Scientist: The target is the regulatory protein RecX from Actinomycetes: MAPIVRREPTPGSPADRQPEADPEQVARTILLRRLTAAPRSRSDLRGDLLKRGIPEDVADRALDRFVEVGLIDDASYSRMWVESRQRTRGVATSALRQELRRKGIEDVLVEAALSGIDPDSERERARQLVRVKARTMSRLDPQVRVRRLVGMLQRRGYSGAVAYGVVLEVLGDDVAEVGVAGAESFAQAGE

The starting minibinder is: DDDDSDSEIRRMMRANMLKLMKVLKEEIREARKNPGGGDGGDYFRILLELLKILKKSFKRWKRNN

This is the structural model for those sequences.
Amino acid sequence: MAPIVRREPTPGSPADRQPEADPEQVARTILLRRLTAAPRSRSDLRGDLLKRGIPEDVADRALDRFVEVGLIDDASYSRMWVESRQRTRGVATSALRQELRRKGIEDVLVEAALSGIDPDSERERARQLVRVKARTMSRLDPQVRVRRLVGMLQRRGYSGAVAYGVVLEVLGDDVAEVGVAGAESFAQAGE
Amino acid sequence: DDDDSDSEIRRMMRANMLKLMKVLKEEIREARKNPGGGDGGDYFRILLELLKILKKSFKRWKRNN
Repeated sequence: MAPIVRREPTPGSPADRQPEADPEQVARTILLRRLTAAPRSRSDLRGDLLKRGIPEDVADRALDRFVEVGLIDDASYSRMWVESRQRTRGVATSALRQELRRKGIEDVLVEAALSGIDPDSERERARQLVRVKARTMSRLDPQVRVRRLVGMLQRRGYSGAVAYGVVLEVLGDDVAEVGVAGAESFAQAGE
Repeated sequence: DDDDSDSEIRRMMRANMLKLMKVLKEEIREARKNPGGGDGGDYFRILLELLKILKKSFKRWKRNN
């Protein structure tokens, strides 16, 4: 019993210029090519299909099929993203949340992927970033060293207060005088 | 090969690649049954190419993990 194949033309797409091509088969081919290269979010793949001229209803059916069989899994994608970004870059939770949201991941799945991040582990990763970077700064004035390290952490999503505290913890005696003056400045600004 | 967070992530990556290979093999088998369906020859060749690429990537991934 052979299935009835239907084709729906799409204006101005490669599928339109090849009327004998099955748009669902074209969509499946695009998805398989992208997934063969790397894990992808549903939203990223949807954008790829639409950019290639696949009709929205065809794209959504193909994506839903791939979700159903487990080839698209935003929860797994999000967990792998978080682990990778933490390991390679030490990115803070707030930055990871923004990255996942930009990838179109539903808020429920974003928070689930972030739920395993222990604040103490996050702070320890920040300390390690500072230790490694500080090794190249031994010749800088203490005030410059603190300022650059705080900026480095802030660019990775740490708040100014957390970044400053971590830098002082790691550098300790080397910048003790800078730390007292700097802590008072941040406290005054926060009021 | 079990029982830590790095092991769990590696397990997830392995499962994803194996599942994709299974789906590609099934699609190839179906494409072989209907070789005369319009662009069936091109689709079949694309699937074989993708499976070859994926097998190579998986072998490389296993060596590094």

Colleague: Every structure and binding outcome here is a computed prediction, not a measurement.

Scientist: The first design changes L to F at position 47, E to M at 49, L to I at 50 and L to H at 54. Does that hurt predicted binding?

Colleague: Yes, badly, and the starting design remains the reference. On the binder's second helix, L50 lies against the target's L32, R33 and T36, and L54 against T36, while positions 47 and 49 contribute little contact. The variant has no reliable pose. Disturbing that leucine packing may be responsible, but the mutations can't be separated.

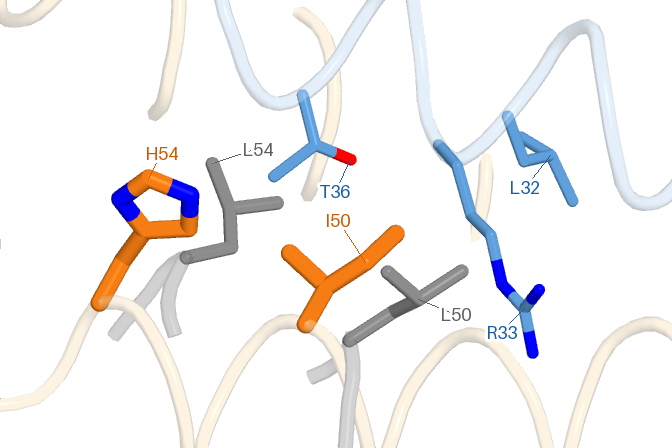
L to I at 50 and L to H at 54 beside target L32, R33 and T36, with old side chains gray, new ones orange and target residues blue. Each close-up shows one of several predicted models, with close polar atoms joined by dashes; the text counts only contacts that most of the models share.

Scientist: I'm curious whether D to H at position 39 leaves the target bound more firmly.

Colleague: Yes, more firmly in the prediction, so this becomes the reference. Neither residue makes a lasting target contact from this binder loop, so the contacts don't explain the gain.

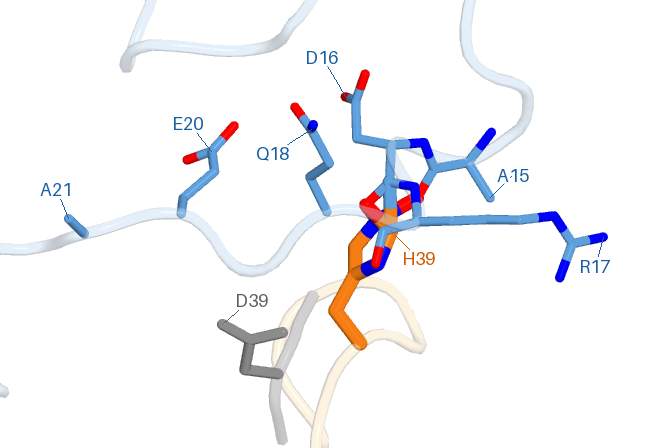
D to H at 39 with target D16, R17, E20 and A21.

Scientist: If we swap in E to R at position 8, G to I at 37, E to R at 49 and L to N at 54, does the binder hold on differently?

Colleague: Yes, its predicted hold weakens, so the reference stays. The binder's R8 gains a salt bridge to target E83, but its R49 sits near the like-charged target R33, and its L20 loses target L35. Positions 37 and 54 make little contact either way. A new salt bridge doesn't guarantee a net gain.

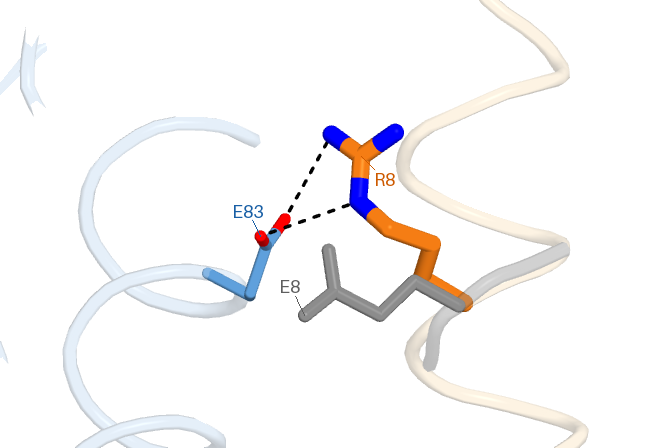
E to R at 8 near target E83, with the old binder laid onto the new pose.

Scientist: What's the verdict on L to F at position 50?

Colleague: Unfavorable: much weaker predicted binding, with no dependable pose. The binder keeps L50, whose place against target L32, R33 and T36 may be too tight for a rigid aromatic ring.

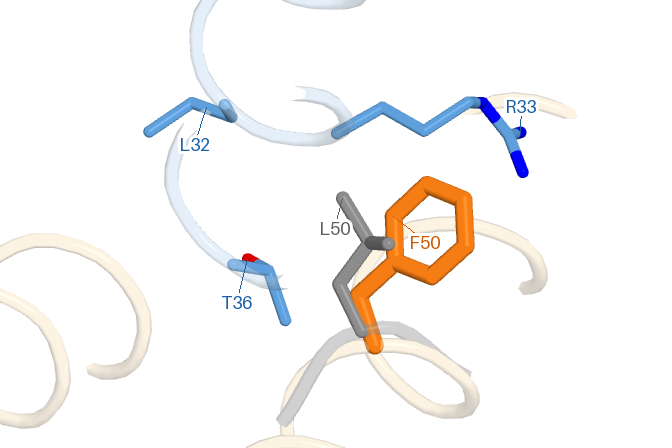
L to F at 50, laid onto the earlier pose, with target L32, R33 and T36.

Scientist: Does D to A at position 6 hurt binding?

Colleague: No, it's predicted to help, and it joins H39 in the reference. D6, on the binder's first helix, sits near target E83, and both are negative. Alanine makes no stable contact, so the benefit plausibly comes from relieving repulsion.

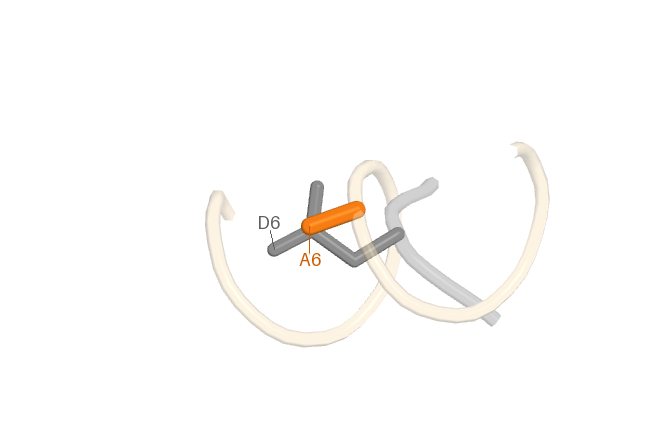
D to A at 6, with no target residue near enough to draw.

Scientist: On this reference, I wonder whether L to F at position 50 gives firmer binding.

Colleague: No, the modelled binding is far less firm, and we keep leucine. Its packing on target L32 and R33 again gives way to an uncertain pose, reinforcing the suspicion of a poor fit.

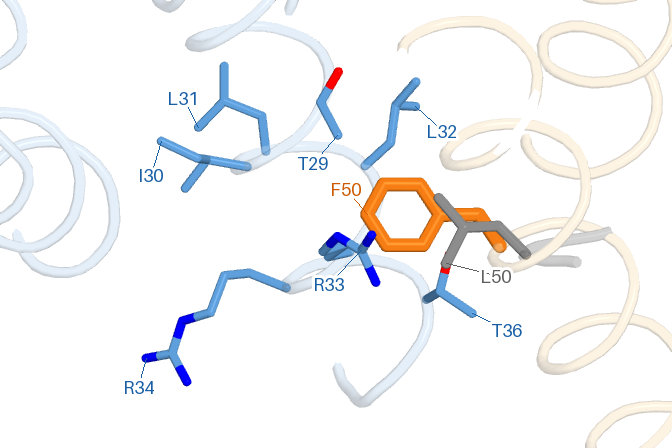
L to F at 50, overlaid on the earlier pose, with target T29, L32, R33 and T36.

Scientist: With M to R at position 12, H to N at 39, D to R at 42 and Y to R at 43, does the hold change?

Colleague: Yes, the predicted hold drops sharply, and none is kept. In the reference, binder M12 rests on target S76 and R79, H39 now on A21, and Y43 on Q25, while D42 grazes R17. The variant finds no convincing pose. Adding arginines against an arginine-rich surface could be costly, though no mutation is isolated.

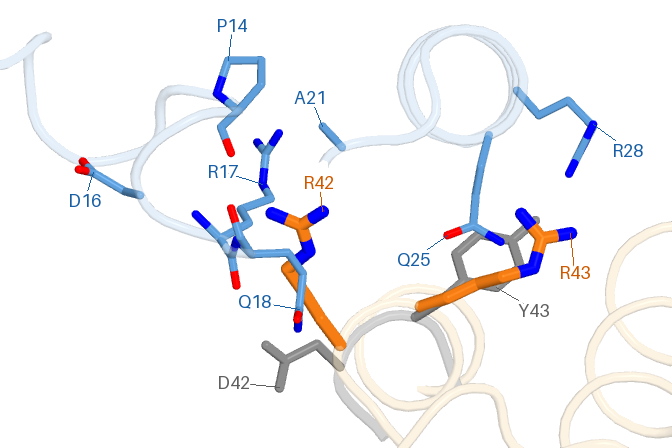
Y to R at 43 and D to R at 42, laid onto the earlier pose, with target R17, Q25 and R28.

Scientist: What's the verdict on I to N at position 9, K to I at 19, D to R at 42 and L to F at 50?

Colleague: Unfavorable: far weaker computed binding, so the reference stands. Binder I9 normally meets target R79, M80 and E83, and K19 meets G70 and L71, but now the pose is unreliable. F50 does that alone, so we learn little about the others.

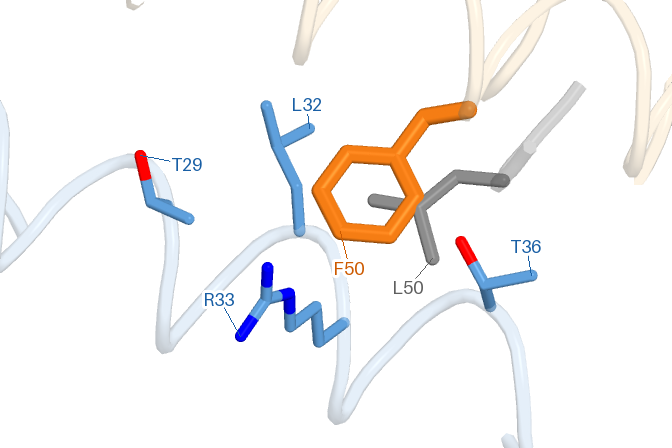
L to F at 50 with target T29, L32, R33 and T36.

Scientist: Does it hurt to change I to Y at position 9, L to F at 20, G to Q at 38 and H to D at 39?

Colleague: Yes, predicted binding suffers greatly, and the reference is unchanged. The pose shifts, with binder Y9 trading target R79 for S84. Binder F20 adds target L32 to leucine's partners L35, T36 and L71, but binder L24 loses L32 and K19 loses L71. The larger rings may displace their neighbors. In the binder's loop, Q38 stays out of contact and D39 undoes an earlier gain.

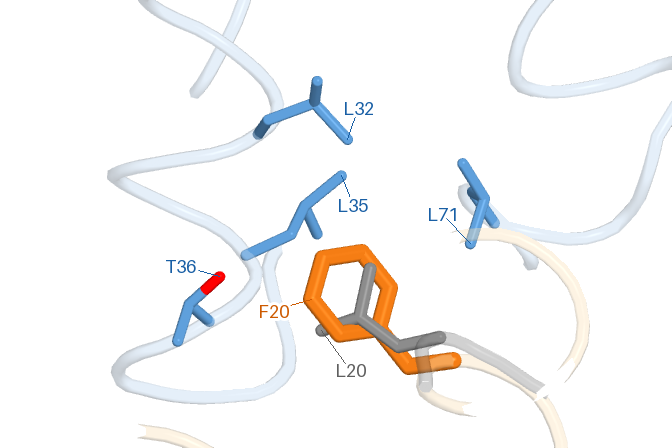
L to F at 20 with target L32, L35, T36 and L71.

Scientist: I'm curious whether I to N at position 9, M to R at 12, N to Y at 16 and Y to L at 43 bind the target more firmly.

Colleague: Yes, more firmly as modelled, and all four enter the reference. Binder N16 only brushes target M80, whereas Y16 lies against L35, A38 and P39 and hydrogen-bonds to the backbone of L35 and A38. Binder N9 still meets target M80 and E83 and adds a hydrogen bond to R79's backbone. Binder R12 gains target M80 despite the like charge of R79 nearby, and binder L43 retains target Q25. Tyrosine's ring and hydroxyl look well suited here, but the credit belongs to the set.

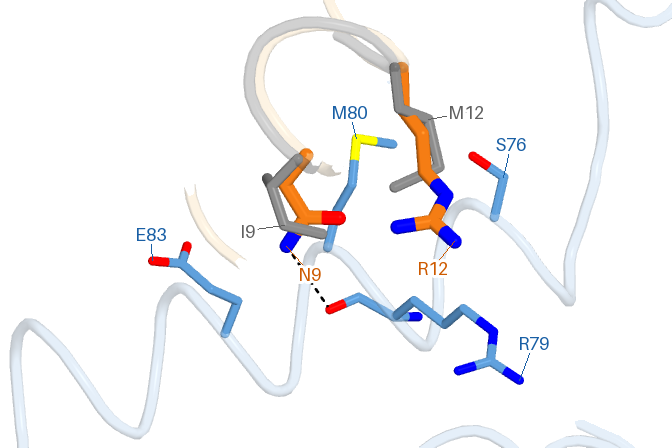
M to R at 12 and I to N at 9 with target S76, R79, M80 and E83.

Scientist: If we swap in A to V at position 6, does it hold differently?

Colleague: Not really; the prediction is about the same, so A6 stays. Valine rests on target E83, which alanine scarcely reaches, while binder E27 loses its salt bridge to target R28. Losing the negative charge at 6 seems to matter more than adding bulk.

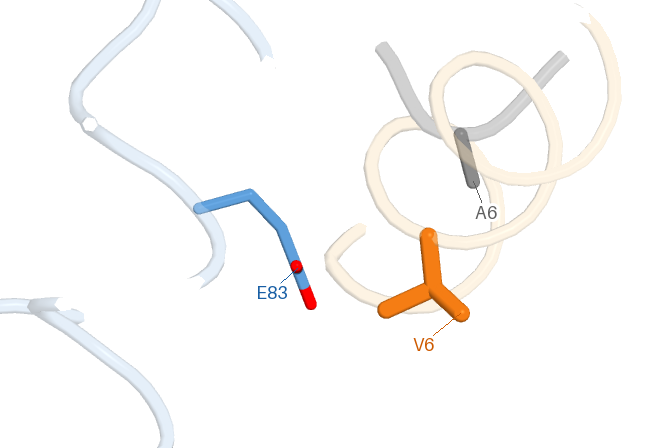
A to V at 6 beside target E83.

Scientist: And the verdict on K to F at position 19?

Colleague: Unfavorable: much weaker predicted binding and no trustworthy pose, so lysine stays. Binder K19 runs along target G70 and L71 and hydrogen-bonds to the backbone of V69. Phenylalanine's side chain lacks both that flexibility and a hydrogen-bond donor, which may explain it.

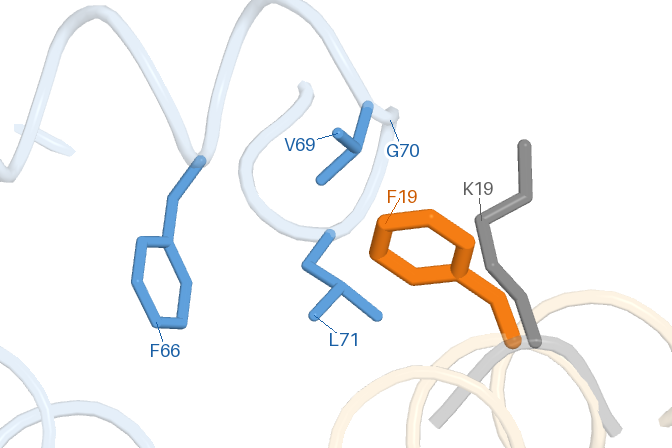
K to F at 19, laid onto the earlier pose, with target V69, G70 and L71.

Scientist: Does L to N at position 20 hurt?

Colleague: Yes, severely in the prediction, with no settled pose, so leucine remains. Binder L20 nestles against target L35, T36 and L71. A shorter, polar amide probably suits that largely hydrophobic patch poorly.

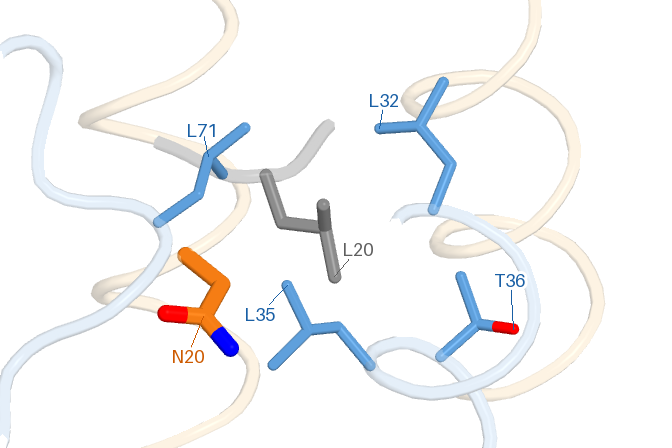
L to N at 20 with target L32, L35, T36 and L71.

Scientist: I wonder whether Y to R at position 16 makes binding firmer.

Colleague: No, it's expected to be far less firm, and we keep tyrosine. Arginine retains target P39 and the hydrogen bond to L35's backbone, but loses the packing on L35 and all contact with A38. Binder L50 also loses target T36. This suggests the ring's fit matters beyond hydrogen bonding.

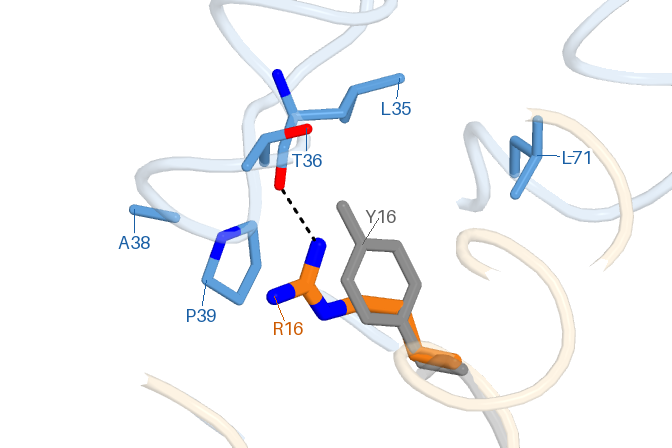
Y to R at 16 with target L35, A38 and P39.

Scientist: With N to E at position 9, Y to Q at 16, L to M at 20 and I to Q at 46, does the hold change?

Colleague: Yes, it loses much of its predicted hold, so the reference stays. Binder E9 brings negative charge near target E83, Q16 trades tyrosine's contacts for a hydrogen bond to target L71's backbone, and M20 loses target T36. Position 46 remains marginal. The pose shifts, and binder R12 leaves target S76 and R79. Several of these could contribute.

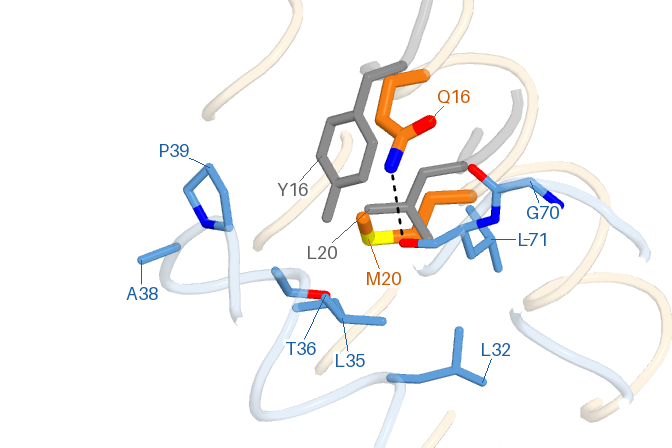
L to M at 20 and Y to Q at 16 with target L35, T36, A38, P39 and L71.

Scientist: Which design is best overall?

Colleague: The one carrying A6, N9, R12, Y16, H39 and L43, with a confident modelled interface and far better predicted binding than the start: DDDDSASENRRRMRAYMLKLMKVLKEEIREARKNPGGGHGGDLFRILLELLKILKKSFKRWKRNN

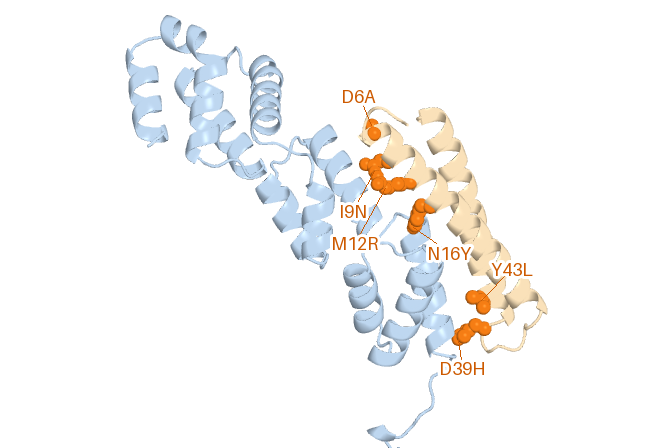
The final complex, target pale blue and binder pale orange, with side chains that differ from the start as orange spheres.

Scientist: What does this target want from a binder?

Colleague: The predictions favor leucines at binder positions 20 and 50 against the target's L32, L35, T36 and L71 patch, supported by binder V23, L24 and I53. They favor tyrosine at 16 for packing and backbone hydrogen bonds around target L35 and A38, and lysine at 19 reaching target V69. Binder N9 and R12 cover the region around target M80, though neither is tested alone, and histidine is preferred to aspartate at 39. They disfavor negative charge near target E83, asparagine at 20, arginine at 16, and phenylalanine at 19 or 50.